The binder covered a mostly helical surface of the bacterial MmcQ protein, where a methionine, a valine and two phenylalanines formed a hydrophobic patch bordered by acidic side chains.

Target sequence: MTREAFLEYCASALCTEPDYPFEDDFETAVLRHGDNRKWFALIMKVSMRKFGFDSDRTVDIVNLKLPVEMFGSFSKEDGVYPAYHMNKLHWISVLLSDAADGTAEFLTNVSYEATKTKRRNRKSKNDSKNGK

Starting design, a helical minibinder of 72 residues: LMTREEYLRRLQRLTQRGLRRYRAAEARAKREGMSFGEALRALGRVLRTYMSKYEALVREMEESEEAARRAQ

This is the structural model for those sequences.
Amino acid sequence: MTREAFLEYCASALCTEPDYPFEDDFETAVLRHGDNRKWFALIMKVSMRKFGFDSDRTVDIVNLKLPVEMFGSFSKEDGVYPAYHMNKLHWISVLLSDAADGTAEFLTNVSYEATKTKRRNRKSKNDSKNGK
Amino acid sequence: LMTREEYLRRLQRLTQRGLRRYRAAEARAKREGMSFGEALRALGRVLRTYMSKYEALVREMEESEEAARRAQ
């Protein structure tokens, strides 16, 4: 999928428009929740060499925040890699041109749900006793 | 009690199934000529089902860990 198609998806499905927090950089876009301001996607243009390919071609990637225990589920997925330039324990990169249909959208929704505000009182003993 | 290894296997199966169902729903939407809004709603249902099952699995693992701590 293209960068434009991905941004249209986020606007329509997630009601989220990108912002460009880096001065004079309109190729690095952030998608964040309006209420808690957490990033759920970071779109950037990078060289394929950063993902171990012998190519200097630049590509659009989206970095997504995912639970680390999910990473093994995508080990065979085309276009899905450990994050570029982000904490690899919490982020994964999707090469938009290489990923199979539906991959970027599915993972973006997981990231969106994992980062949105949770408004629930926890009754778990772990949560109440392990506040440190 | 669920072990961490069993949790990771169940999570992997659940997530792979969720992704396959999402792709199947997307392919169906294309074949049936769904409007953009209809397709988004159909895909949204698949995603909500996956997230609900994922959250239930996480809760099961948390309960198992709590039970193991009480046995110490």

All structures and effects here came from comparing computed models of the interface; none was measured. Each candidate was made from the current lead, initially the starting design.

Tyr50Phe was expected to leave binding about as it was. On the binder's second helix, the tyrosine had rested against target Phe106 and Val110. Without its hydroxyl, the ring kept Phe106 and exchanged Val110 for Met70, suggesting that the hydroxyl added little.

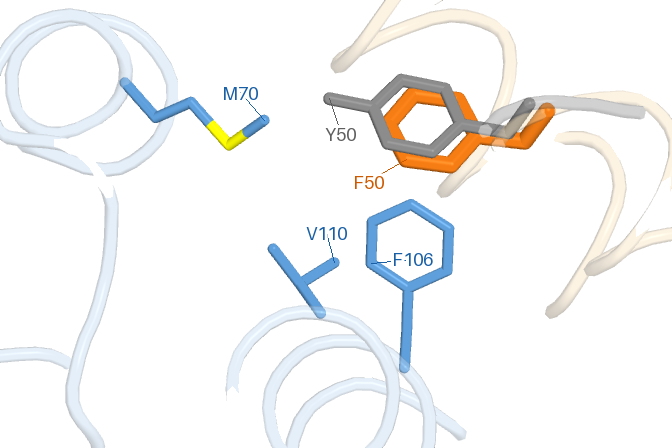
Tyr50Phe, with the old side chain in gray, the new one in orange, and target Met70, Phe106 and Val110 in blue. Each close-up shows one of several predicted models, with close polar atoms joined by dashes; the text counts only contacts that most of the models share.

For Leu11Met, the predicted effect on binding was unfavorable. The first-helix leucine had lain against target Glu69 and Met70, and with methionine the binder could not be placed reliably. A flexible, unbranched chain may have fitted that spot less well.

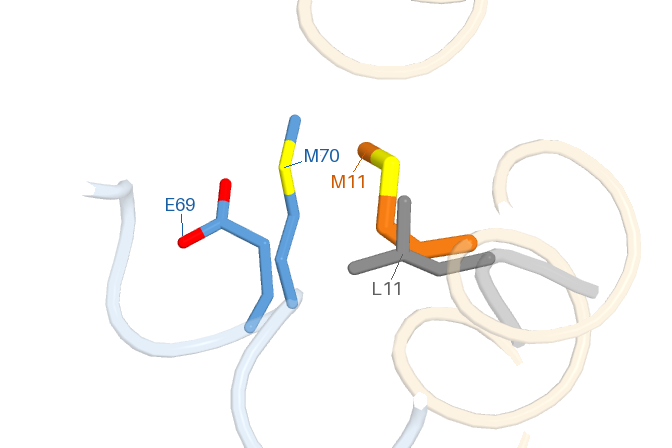
Leu11Met beside target Glu69 and Met70.

Against the current lead, the modelled hold of Tyr22Arg was neither firmer nor looser. The first-helix tyrosine had covered target Gly102, Glu105 and Phe106, whereas the arginine met target Phe26 in a different binding arrangement. The tie therefore did not show that arginine suited the original site.

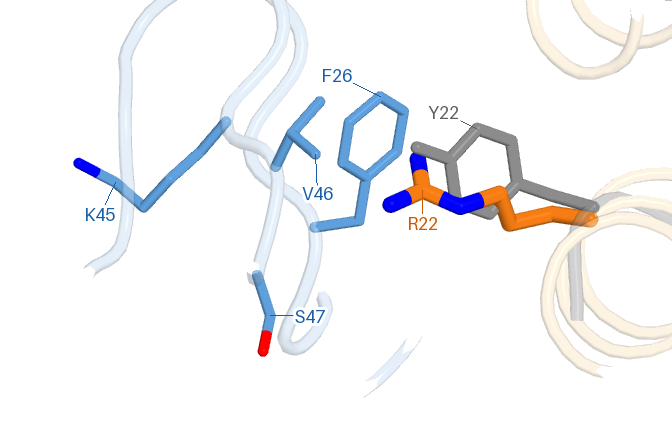
Tyr22Arg near target Phe26, Lys45, Val46 and Ser47, with the old binder laid onto the new pose.

Tyr54Met was expected to weaken binding greatly. The second-helix ring had leaned on target Met70, and its replacement left no dependable model of the complex. Methionine is hydrophobic too, so the broad aromatic face may have been what mattered.

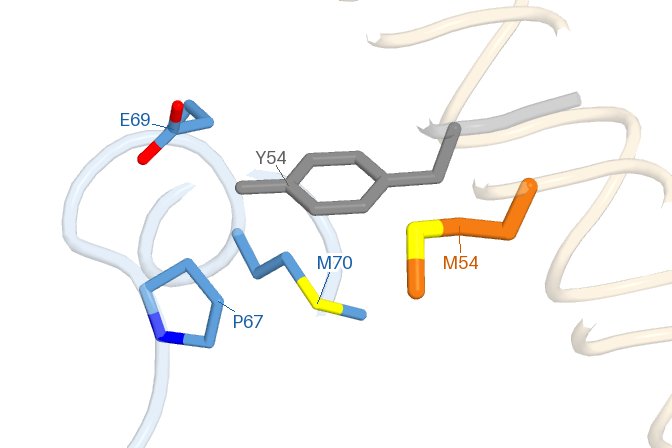
Tyr54Met beside target Pro67, Glu69 and Met70.

The computed effect of Leu11Phe+Glu60Ala on binding was unfavorable, and the binder's placement became uncertain. Leu11 had touched target Glu69 and Met70, while Glu60, on the second helix, had no steady partner. That made the bulkier ring the likelier cause, though neither edit was isolated.

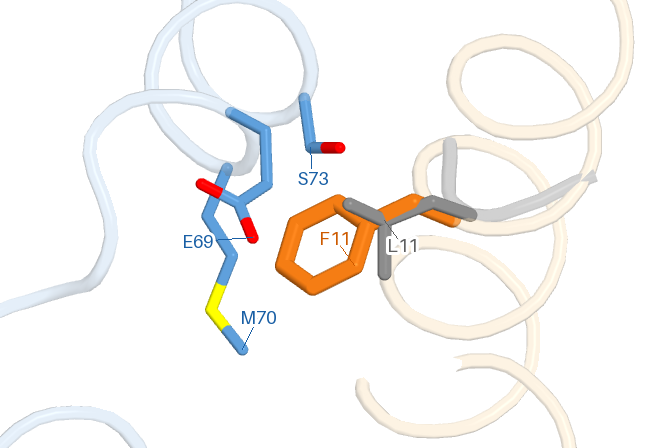
Leu11Phe near target Glu69, Met70 and Ser73, with the variant laid onto the earlier design's pose.

Tyr7Lys+Leu40Thr had a looser predicted hold than the current lead. First-helix Tyr7 had hydrogen-bonded to target Glu69, and second-helix Leu40 had touched target Ala13. No trustworthy arrangement emerged, and either edit could have been responsible.

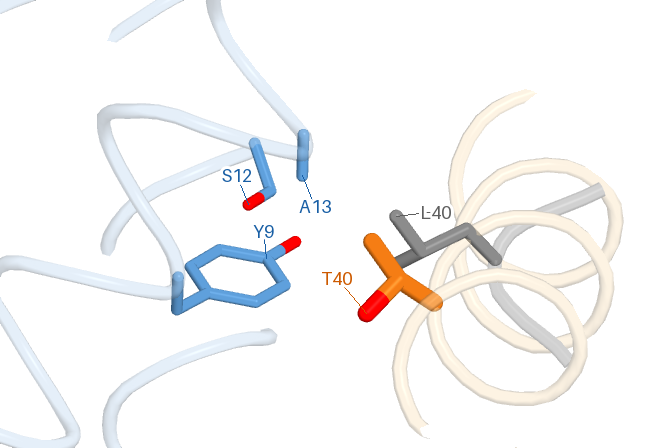
Leu40Thr beside target Tyr9, Ser12 and Ala13.

Tyr50Val was expected to weaken binding sharply. With the ring that had met target Phe106 and Val110 gone, the binder found no convincing position. Since phenylalanine had been tolerated, valine was probably too short to reach the patch, and it is also a poor helix former.

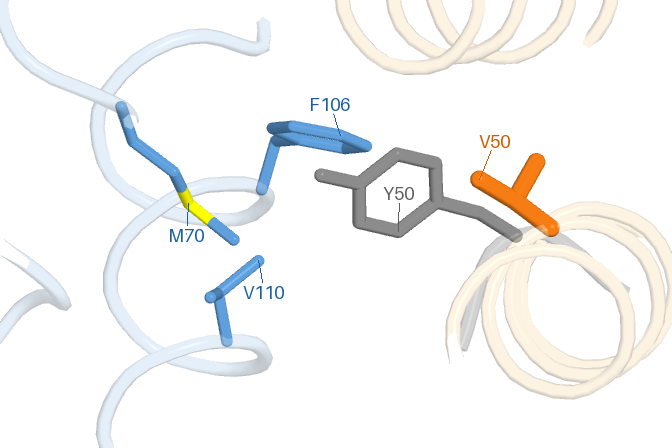
Tyr50Val near target Met70, Phe106 and Val110, with the variant laid onto the earlier design's pose.

For Leu47Phe, the predicted effect on binding was strongly favorable. The second-helix leucine had reached target Phe106 and Asn109; phenylalanine kept both and added Val110 and Glu113. The larger ring apparently covered that target helix more fully, even though binder Met51 lost touch with Val110. This candidate became the current lead.

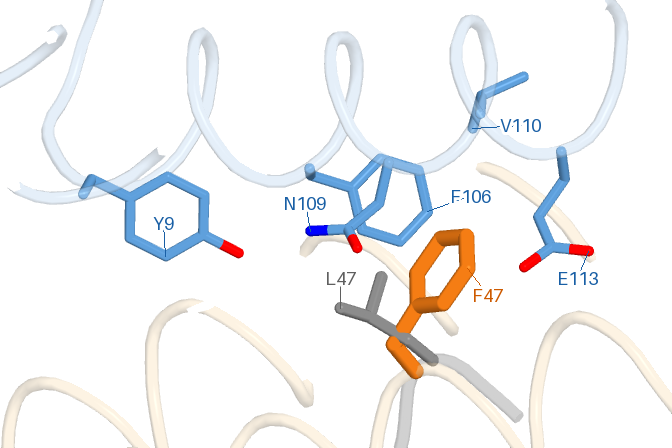
Leu47Phe among target Tyr9, Phe106, Asn109, Val110 and Glu113.

Judged against that lead, Leu40Gln held about as firmly in the model. Leucine had sat against target Tyr9, Ser12 and Ala13, while glutamine only grazed Tyr9 and Ala13. Binder Tyr22 also lost a hydrogen bond to target Tyr9, so these contacts seemed dispensable.

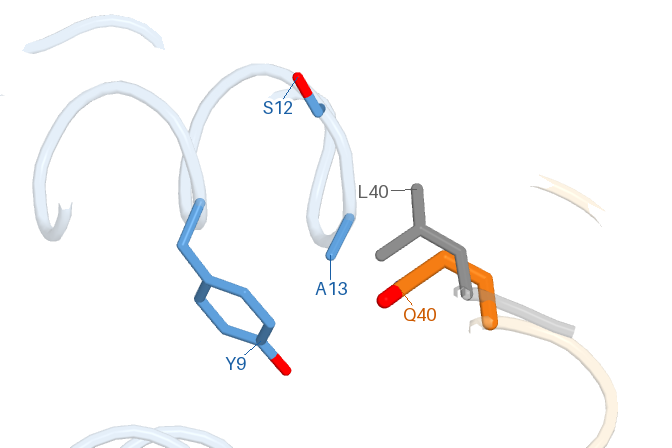
Leu40Gln beside target Tyr9, Ser12 and Ala13.

Phe36Asn was expected to make little difference to binding. The second-helix ring had rested on target Ser12, and asparagine found no lasting partner. A large hydrophobic group presumably gained little from a small polar one.

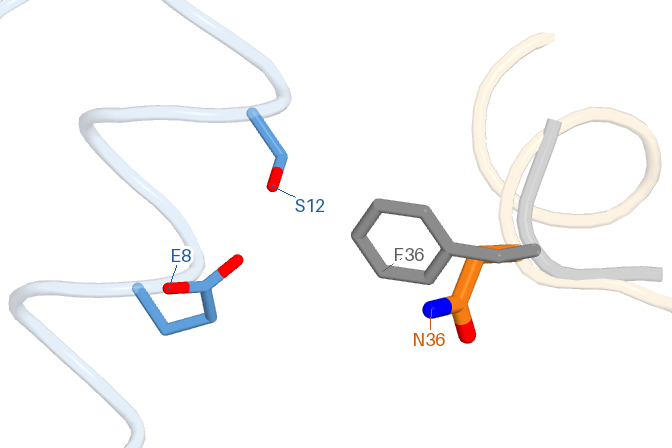
Phe36Asn near target Glu8 and Ser12.

The computed effect of Gln12Tyr+Phe36Leu on binding was neutral. On the first helix, tyrosine lay against target Ser73 as glutamine had, while Leu36 kept only a glancing contact with target Ser12. Neither edit was carried forward.

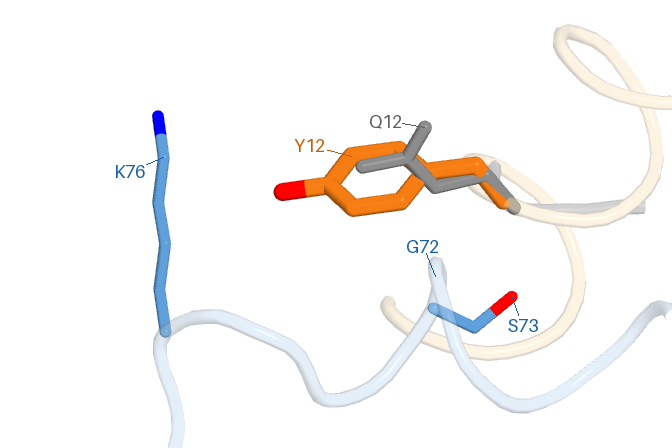
Gln12Tyr beside target Gly72, Ser73 and Lys76.

Arg23Gln had a firmer predicted hold than the current lead. The first-helix arginine had formed a salt bridge with target Glu77 and hydrogen bonds to Thr103 and the Asp101 backbone. Glutamine kept only the Thr103 bond, but binder Gln16 now settled against target Ser73, and binder Leu19 against Thr103. The smaller side chain may have let the helix seat more closely, and this candidate took over as the current lead.

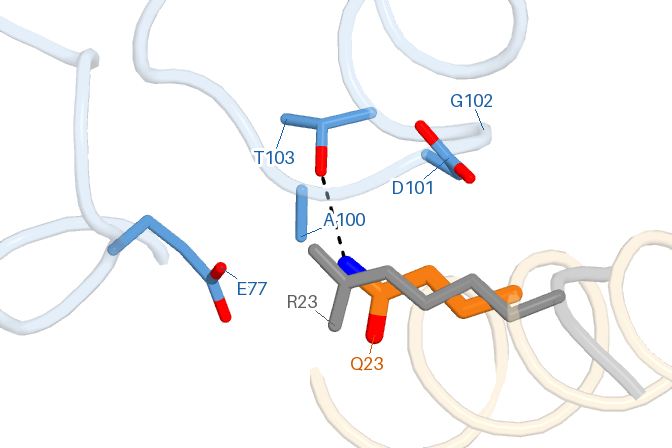
Arg23Gln among target Glu77, Asp101 and Thr103.

Leu19Tyr+Phe47Leu was expected to weaken binding severely, and it gave no reliable complex. First-helix Leu19 had nestled among target Phe74, Glu77, Thr103 and Phe106, where tyrosine might have been crowded. However, the other edit undid the earlier large gain at position 47, so the tyrosine's own cost remained unknown.

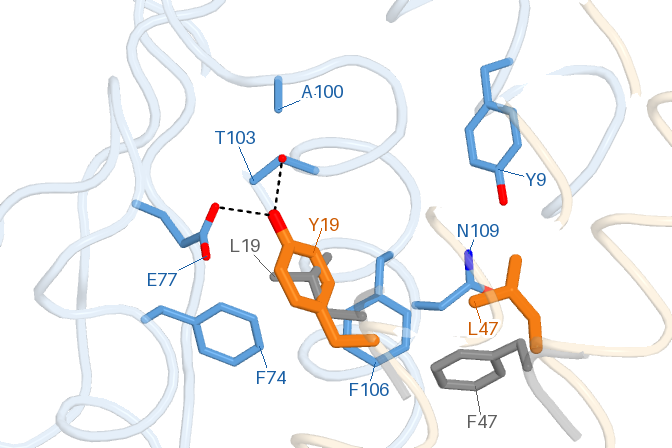
Leu19Tyr+Phe47Leu among target Phe74, Glu77, Thr103, Phe106 and Asn109.

For Phe36Lys+Leu43Lys, the predicted effect on binding was favorable. Position 36 gave up target Ser12 and merely brushed Glu8. Further along the second helix, Leu43 had lacked a steady contact, but Lys43 formed a salt bridge with target Glu105. Binder Tyr22 gained a hydrogen bond to that glutamate, while binder Glu26 lost one to the backbone of target Gly102. The new charge pair was a plausible explanation, though neither lysine was tried alone. Both were carried into the current lead.

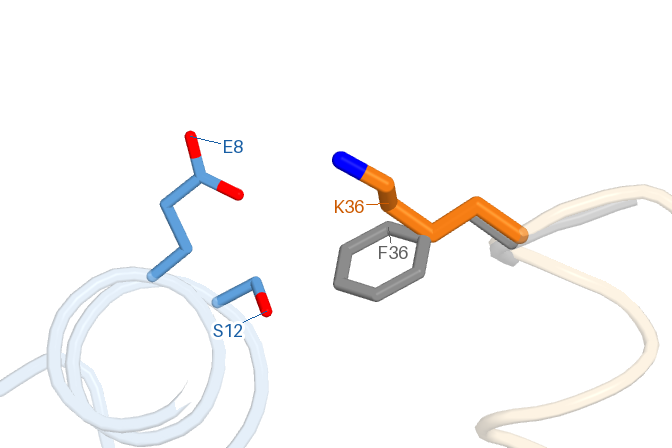
Phe36Lys near target Glu8 and Ser12.

Compared with that lead, the modelled grip of Tyr50Trp was essentially unchanged. Tyrosine here touched only target Phe106, and tryptophan added Met70 and Val110. The wider contact brought no evident benefit, consistent with any of the three aromatic rings being enough.

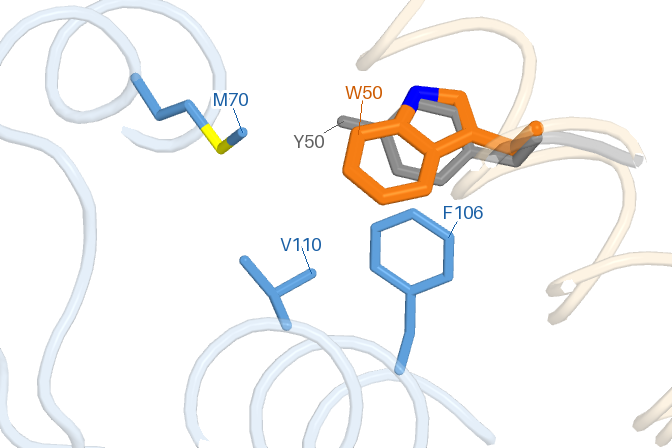
Tyr50Trp beside target Met70, Phe106 and Val110.

Gln23Lys was expected to leave binding much the same. Lysine traded the hydrogen bond to target Thr103 for a salt bridge with Glu77 and a contact with Ala100. Binder Arg20 lost its own bridge to Glu77, so the gains and losses may have cancelled.

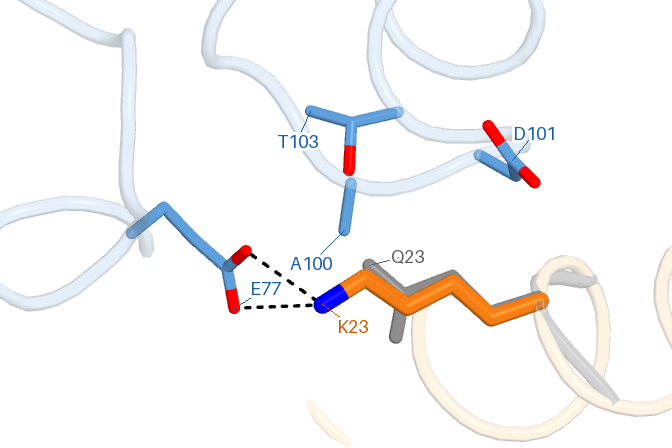
Gln23Lys among target Glu77, Ala100, Asp101 and Thr103.

Leu40Gln, now made in the current lead with its two added lysines, had a neutral computed effect on binding. Leucine's contacts with target Tyr9 and Ser12 gave way to a hydrogen bond with Ser12 and a contact with Ala13, apparently an even exchange.

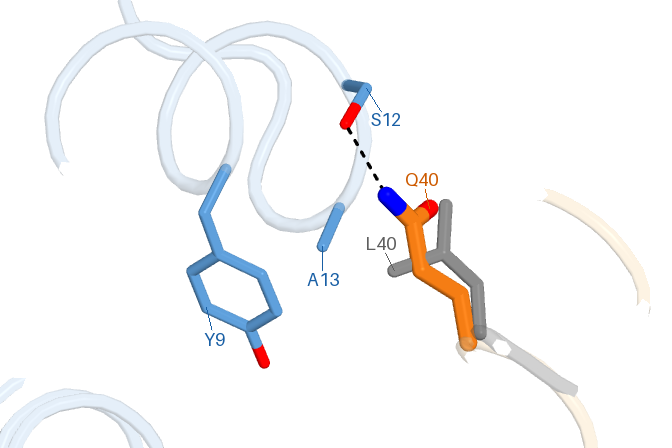
Leu40Gln near target Tyr9, Ser12 and Ala13.

On its own, Gln12Tyr had a predicted hold neither firmer nor looser than the current lead's. Either side chain lay against target Ser73. Binder Tyr7 and Leu11 gained packing against target Glu69 and Met70, respectively, while binder Gln16 lost its packing against Ser73, and the edit was not kept.

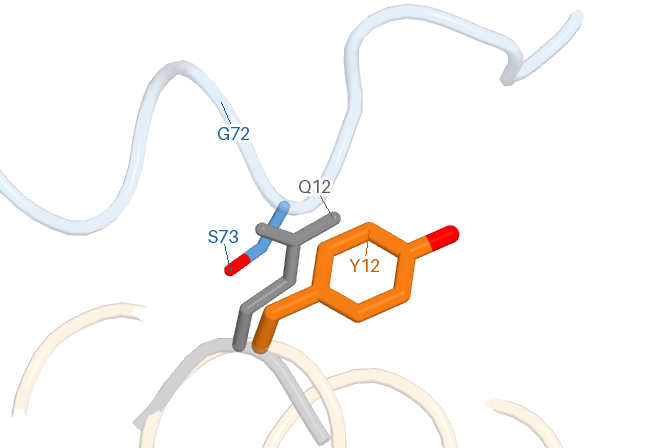
Gln12Tyr beside target Gly72 and Ser73.

The best design overall carried Arg23Gln+Phe36Lys+Leu43Lys+Leu47Phe. Its interface was modelled with confidence, and it was predicted to bind far better than the starting design.

Its sequence: LMTREEYLRRLQRLTQRGLRRYQAAEARAKREGMSKGEALRAKGRVFRTYMSKYEALVREMEESEEAARRAQ

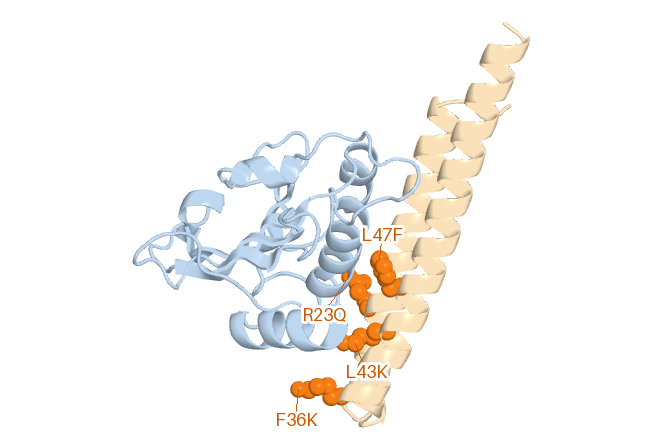
The whole final complex, with the target in pale blue, the binder in pale orange and the side chains that differ from the start as orange spheres.

Above all, the predictions favored aromatic rings along the binder's second helix, facing the target's hydrophobic patch: phenylalanine at 47 over Phe106 and Val110, tyrosine, phenylalanine or tryptophan at 50 against Phe106, and tyrosine at 54 against Met70. On the first helix they favored leucine at 11, beside target Glu69. Binder Leu19 and Tyr22 also lay against target Phe106, although their requirements were less cleanly tested.

Around the acidic border, the predictions preferred glutamine or lysine to arginine at binder position 23, and favored the lysine pair at 36 and 43, with Lys43 reaching target Glu105. Binder positions 12, 36 and 40 tolerated some variety. The edits to avoid, by these models, were replacing the rings at 47, 50 or 54 with smaller aliphatic side chains and putting methionine at 11. Phenylalanine at 11, tyrosine at 19, lysine at 7 and threonine at 40 remained suspect, having lost ground only in pairs.